The binder covered a broad stretch of the Defective in cullin neddylation protein from Sordariomycetidae, a surface of helices and loops where hydrophobic side chains lie among charged ones. The binder itself was a 64-residue miniprotein with two helices. Nothing here was measured: every structure and outcome came from computational prediction.

Target sequence: MAKRKKEEQGRRDTPRITSGYLNSGGGADTARVASIEKAYDDLVDSSRGDNKESLSAETIQEYLESLDVNMENAELFVMMELIQAPGIGEITRQGFIDGWKGTDLTTFSKAAQKNYIRHKVAQLCIDPTYFRKVYRHAFIAGKEASQKALPLENALVFWQLLFSYPGRPWKSANRDWAKLWETFLNEKWTRSVNKDMWNMTLEFANKAMDDETLSFYSEEDSWPAVIDEFVAWYRQRDAMDVN

Starting binder: RRRRRRERERRRRRARLLFMIFAARARLRRLRDSDDQDEDTRPLIAIVQKRLEKYEEELEEAEE

Predicted complex (target, then binder):
Amino acid sequence: MAKRKKEEQGRRDTPRITSGYLNSGGGADTARVASIEKAYDDLVDSSRGDNKESLSAETIQEYLESLDVNMENAELFVMMELIQAPGIGEITRQGFIDGWKGTDLTTFSKAAQKNYIRHKVAQLCIDPTYFRKVYRHAFIAGKEASQKALPLENALVFWQLLFSYPGRPWKSANRDWAKLWETFLNEKWTRSVNKDMWNMTLEFANKAMDDETLSFYSEEDSWPAVIDEFVAWYRQRDAMDVN
Amino acid sequence: RRRRRRERERRRRRARLLFMIFAARARLRRLRDSDDQDEDTRPLIAIVQKRLEKYEEELEEAEE
Repeated sequence: MAKRKKEEQGRRDTPRITSGYLNSGGGADTARVASIEKAYDDLVDSSRGDNKESLSAETIQEYLESLDVNMENAELFVMMELIQAPGIGEITRQGFIDGWKGTDLTTFSKAAQKNYIRHKVAQLCIDPTYFRKVYRHAFIAGKEASQKALPLENALVFWQLLFSYPGRPWKSANRDWAKLWETFLNEKWTRSVNKDMWNMTLEFANKAMDDETLSFYSEEDSWPAVIDEFVAWYRQRDAMDVN
Repeated sequence: RRRRRRERERRRRRARLLFMIFAARARLRRLRDSDDQDEDTRPLIAIVQKRLEKYEEELEEAEE
């Protein structure tokens, strides 16, 4: 009669009963995980150099196309974050399995995958916490594994995708910030983009969307140098436009 | 094993270049077709076109 007892788990350090009960409760989850594992293994095409641990770009392209993912917009970054891609054109077995296993899907059909992806893509532009997660993973996947920074040219490509629908447009009532940012960097910046600059650009973008005068900005705050230079550049252009 | 590592690296670079090319082409289309063109638009078109040409050259070299 003790089974209604919700274990506060002070005693859950006693493994015997917990381990037996977990066994009996794991059947449906085990089948779901096995389906994910089989789906990855079915993708492997040794003629392309795929193996059990990683898939080639060609196999990845076919997989994403089978799910109706648009690889020319922010949908690619949704997928890369979902499957924990270590780079563009890379899927690992562990990332694929861990990514899909972490979802709430109860079945792993192609239709279920498509529906899930459509939901996450729709969520991208309206959920700032989810956008930040995808945005931050894009840096990880975009840089070379042996490097700590993203080449400026590649970062600019990533920003134009992430700051456009179905990502989050970086625009306010009277400012196209994404275009101003791109213009500034092409004119005034030549250095690669490190992780801090990448992450802080989003934080600045979120604040700028609500405050076109940038009244939140202070030189005394710990903004990356590129943000200090952008604000100076922007204010100089804004003052000239008044004339 | 060394051959497999080099082959994987080459394929990853190719995939990255293809993605950059597609994204650069999409950006050019949006800049050229925009109704909101201003004094920044023409310089951006020139820059993105040069970037696209660089990626295309790198892809050609990678496929040798």

## Round 1: positions 16, 39 and 44

The replacements R16->Y, E39->L and L44->N were predicted to loosen the binder's hold greatly. R16 had hydrogen-bonded to the target's G142 backbone, L44 had rested against its K179 and E182, and E39 had grazed its R237. The variant had no reliable placement, so the cause stayed unclear, and the starting design remained the current lead.

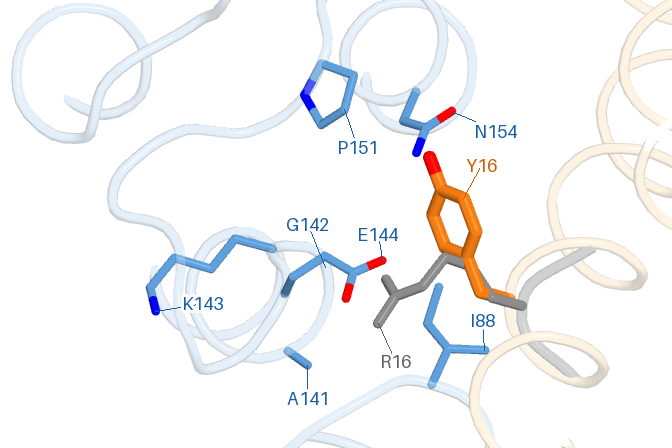
R16->Y overlaid on the starting pose near target I88, G142 and E144, with the old side chain gray, the new one orange and target residues blue. Only one of the repeated predictions is pictured each time, with dashes for its possible hydrogen bonds; only those that persist from model to model count as bonds in the text.

## Round 2: position 40

With D40->H, predicted binding weakened sharply. The aspartate had touched target T183 and formed a salt bridge with R237, despite the like charge of nearby E187. The variant could not be placed with confidence and was dropped. Histidine lacks the negative charge, which plausibly mattered here.

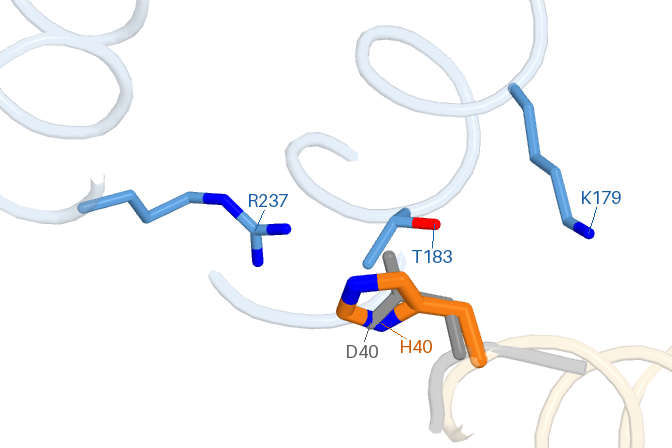
D40->H near target K179, T183 and R237.

## Round 3: position 27

After R27->M, predicted affinity increased. Methionine kept the contact with target Q160 and gave up a salt bridge to E182, which the binder's R51 then engaged. Binder A15 also reached target A57, and D40 no longer sat close to target E187. The benefit may have come from this wider resettling. M27 joined the current lead.

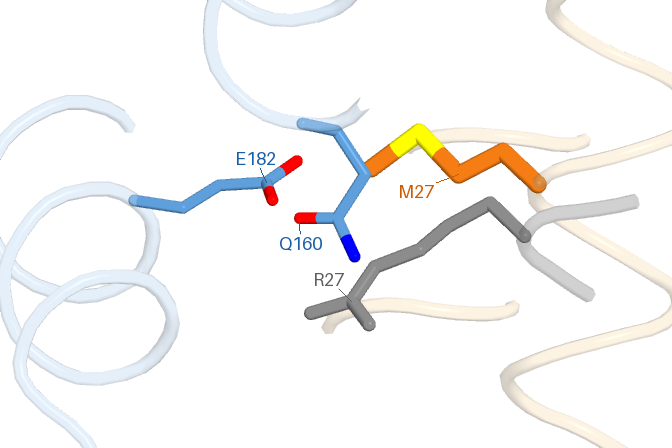
R27->M beside target Q160 and E182.

## Round 4: position 18

When L18->F was applied, predicted binding went up by a large margin. Leucine had only brushed target A57, whereas phenylalanine lay against both A57 and Q61. Next door, binder F19 gained contact with target A57 and I60. The broad ring probably helped seat the first helix on this patch, and it was kept.

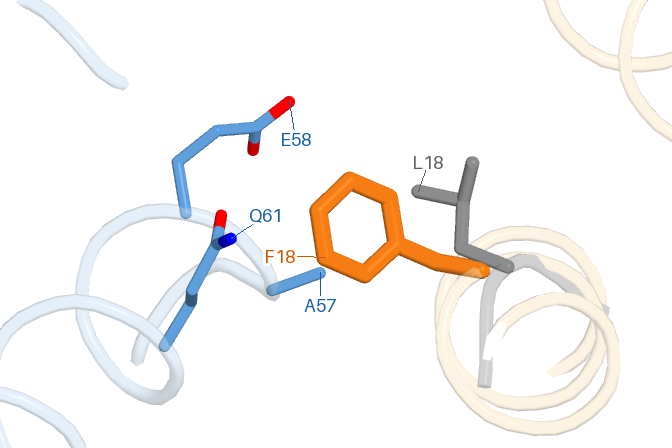
L18->F beside target A57, E58 and Q61.

## Round 5: positions 11, 16 and 18

Put simply, R11->L, R16->F and F18->L were predicted to make the binder stick less tightly. Hydrogen bonds from R11 to target S54 and from R16 to the target's G142 backbone disappeared, though F16 touched target I88 and N154. L18 had no lasting contact, and F19 left target A57 and I60. Any of these losses could have contributed, and the set was discarded.

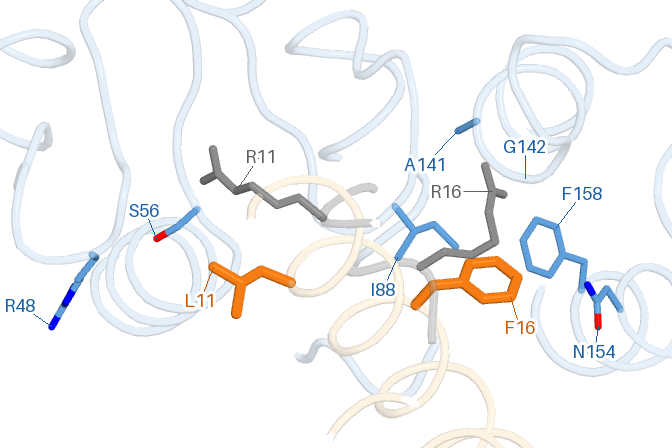
R16->F and R11->L, with target S56, I88, G142 and N154.

## Round 6: positions 19, 30 and 41

The change was F19->I, R30->Y and T41->Q, and the predicted hold was far looser. F19 had nestled among target A57, I60, M71, I88 and G89, while R30 had touched target S164 and T41 had hydrogen-bonded to target K179. No dependable pose emerged. Losing the ring was a reasonable suspect, but its effect was not isolated. None was kept.

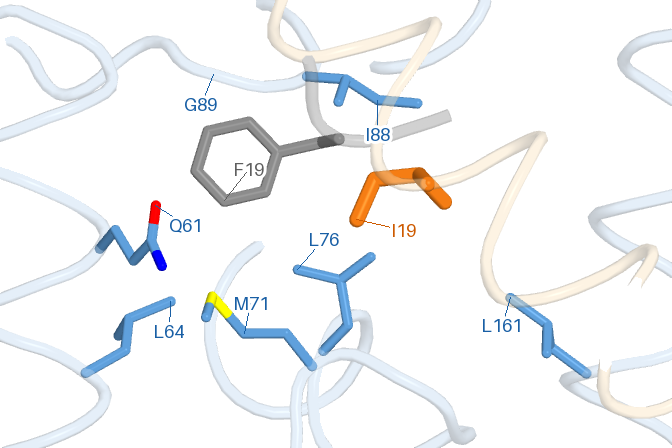
F19->I among target M71, L76, I88 and G89.

## Round 7: position 18

With F18->S, modelled binding weakened drastically. Serine lost the ring's contacts with target A57 and Q61. Binder F19 shifted toward target L76, F158 and L161, and R14 lost its salt bridge to target E58. A small polar side chain seemed unable to brace the helix here, so F18 stayed.

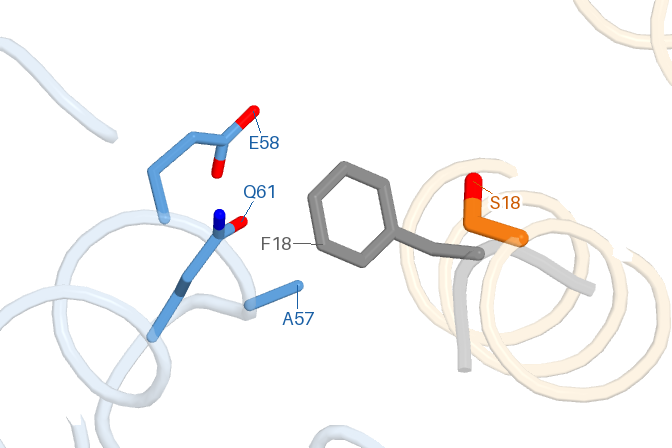
F18->S near target A57, E58 and Q61.

## Round 8: position 11

Given R11->M, affinity was expected to stay put. A hydrogen bond to target S54 gave way to contact with S56, apparently an even trade. The current lead was unchanged.

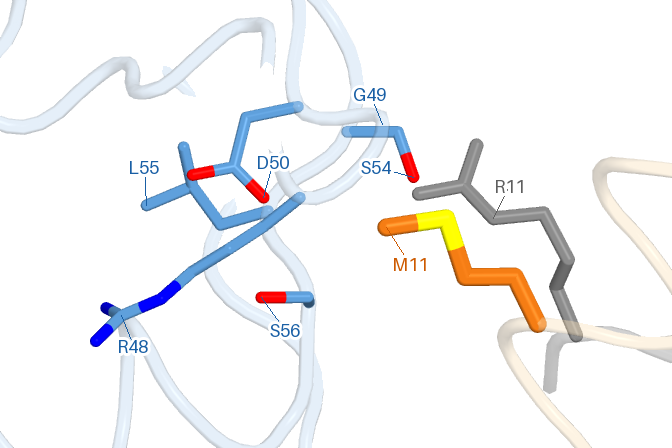
R11->M beside target S54 and S56.

## Round 9: positions 12, 24 and 26

When R12->Q, A24->H and A26->G were applied, predicted binding went up. Q12 swapped a salt bridge with target E90 for a hydrogen bond. H24 leaned on target V157, which alanine had scarcely reached, while G26 had less contact with target E72. Binder A23 also met V157. A closer fit there may have helped, but the credit belonged to the group, and all three were carried forward.

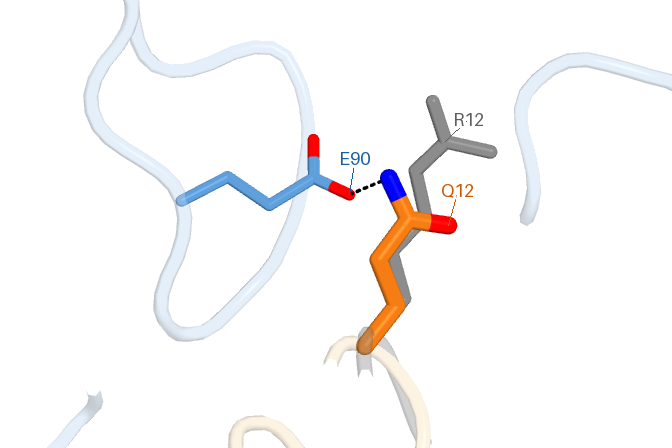
R12->Q beside target E90.

## Round 10: positions 1, 11 and 57

In short, R1->G, R11->I and E57->A left the binder predicted to stick just as before. Binder positions 1 and 57 had no persistent target contact in either form, and isoleucine skimmed target S54 much as arginine had. None was adopted.

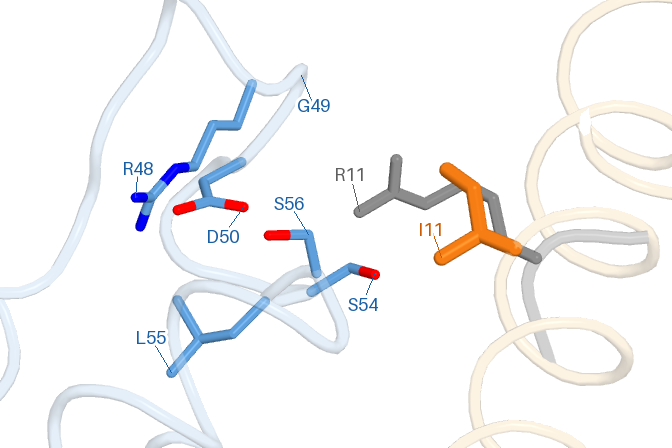
R11->I near target G49, S54 and S56.

## Round 11: positions 11, 18 and 22

The replacements R11->L, F18->L and F22->L made the predicted hold neither tighter nor looser. L11 met target G49, L18 kept target Q61 but lost A57, and L22 kept target M71 and E72 but lost Q61. Unlike in round 5, leucine at 18 stayed in touch with the target, so the value of the ring seemed to depend on its surroundings. The current lead stood.

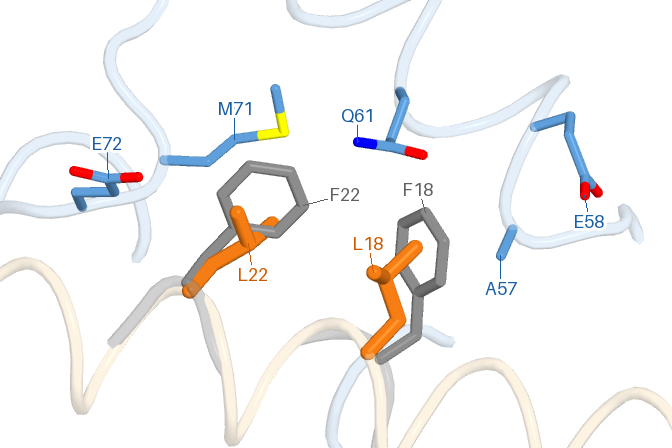
F22->L and F18->L, with target A57, Q61, M71 and E72.

## Round 12: position 26

With G26->S, predicted binding weakened. Glycine had lightly touched target E72 and L161, and serine grazed only E72. Farther along, binder F18 and F19 both lost target A57, and F19 also left I60. The hydroxyl may have nudged the helix out of position, though the local contacts explained little. Glycine stayed.

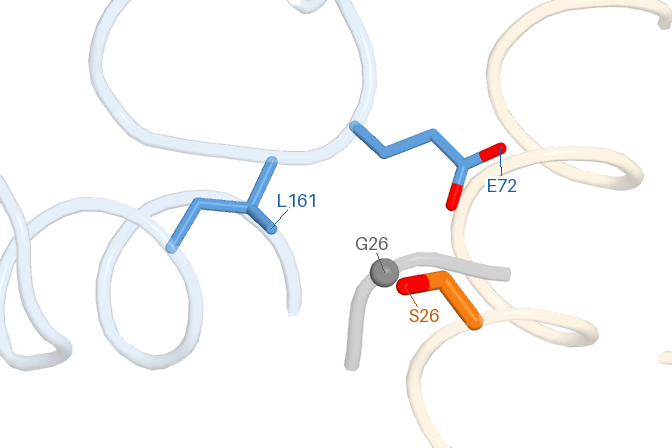
G26->S near target E72 and L161.

## Round 13: position 22

Following F22->Y, predicted affinity stayed where it was. Tyrosine preserved the contacts with target M71 and E72 and hydrogen-bonded to Q61. Such a bond competes with water, which may be why it brought no clear gain. F22 was retained.

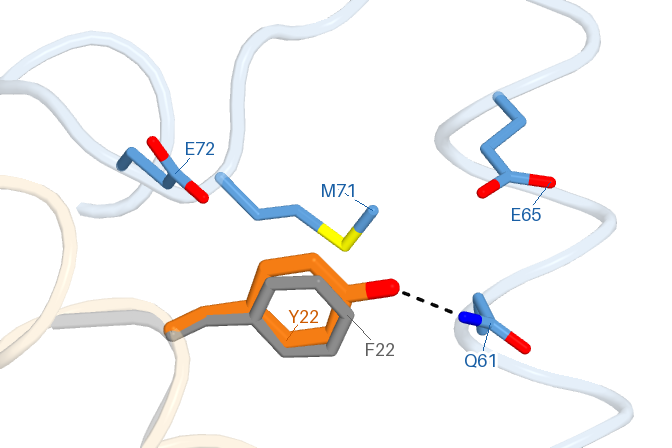
F22->Y beside target Q61, M71 and E72.

## Round 14: positions 11, 30 and 43

Once R11->M, R30->L and P43->K were applied, computed binding rose. M11 met target S56, L30 kept the contact with target S164, and K43 just reached target E187. In the binder's loop, D36 traded its earlier contacts for a salt bridge with target K179. R11->M alone had been neutral on an earlier lead, which hinted at the other replacements; removing proline might have steadied the second helix. All three entered the current lead.

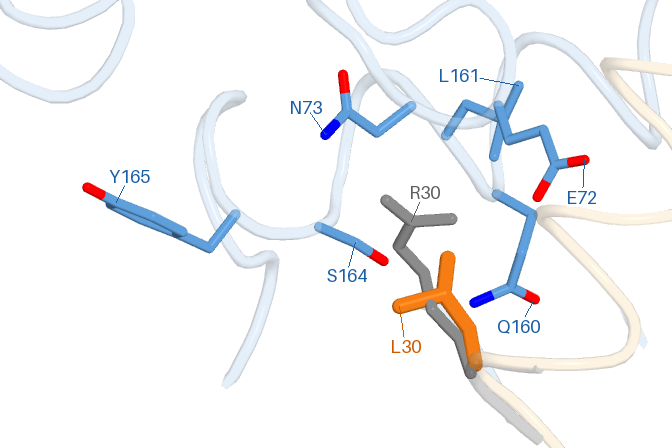
R30->L near target Q160, L161 and S164.

## Round 15: positions 8, 16 and 27

Put simply, R8->D, R16->H and M27->E were expected to leave the binder sticking as tightly as before. D8 hydrogen-bonded to target N51, and H16 kept arginine's contact with target I88. E27 still touched target Q160, but lost V157 and brought a like charge near E182. Gains and losses may have cancelled, and the set was not kept.

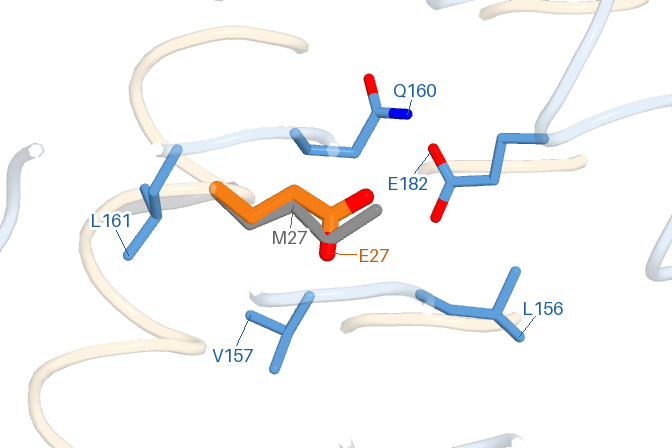
M27->E near target V157, Q160 and E182.

## Round 16: positions 1, 22 and 47

The change was R1->M, F22->I and I47->G, with no real effect on the predicted hold. Binder position 1 remained clear of the target. I22 still lay against target M71 and E72, while G47 gave up target N186, suggesting that contact was dispensable. The current lead did not change.

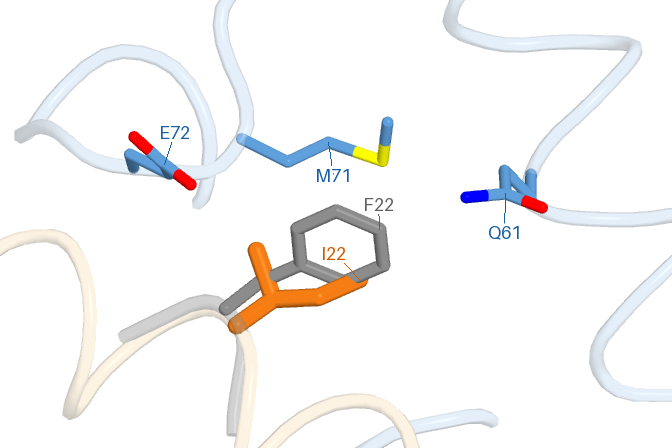
F22->I beside target Q61, M71 and E72.

## The design and its target

The best design came from round 14, with a confidently modelled interface and far stronger predicted binding than the start. It carried R11->M, R12->Q, L18->F, A24->H, A26->G, R27->M, R30->L and P43->K.

Final sequence: RRRRRRERERMQRRARLFFMIFAHRGMLRLLRDSDDQDEDTRKLIAIVQKRLEKYEEELEEAEE

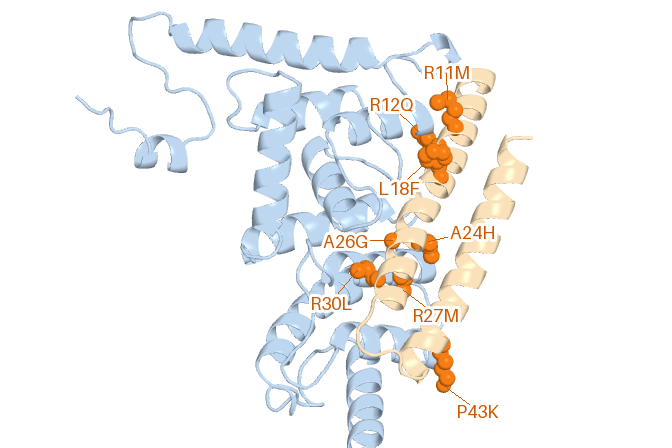
The final complex, with the target pale blue, the binder pale orange and side chains that differ from the start as orange spheres.

The predictions favored a hydrophobic face on the binder's first helix. Phenylalanine at 18 suited target A57 and Q61, while leucine matched it only in one combination and serine was the choice to avoid. Binder F19 filled the patch around target I60 and M71 and looked worth preserving, though it was never replaced alone. Position 22 accepted aromatic or branched hydrophobic side chains against target M71 and E72.

Farther along the binder, the models preferred glycine to serine at 26 and methionine to arginine at 27, with M20, A23 and H24 gathered around target V157. Position 11 tolerated several side chains. Beyond the first helix, the predictions favored acidic residues facing target K179 and R237: D36 and D38 paired with the lysine and D40 with the arginine, and exchanging D40 for histidine carried a large predicted cost.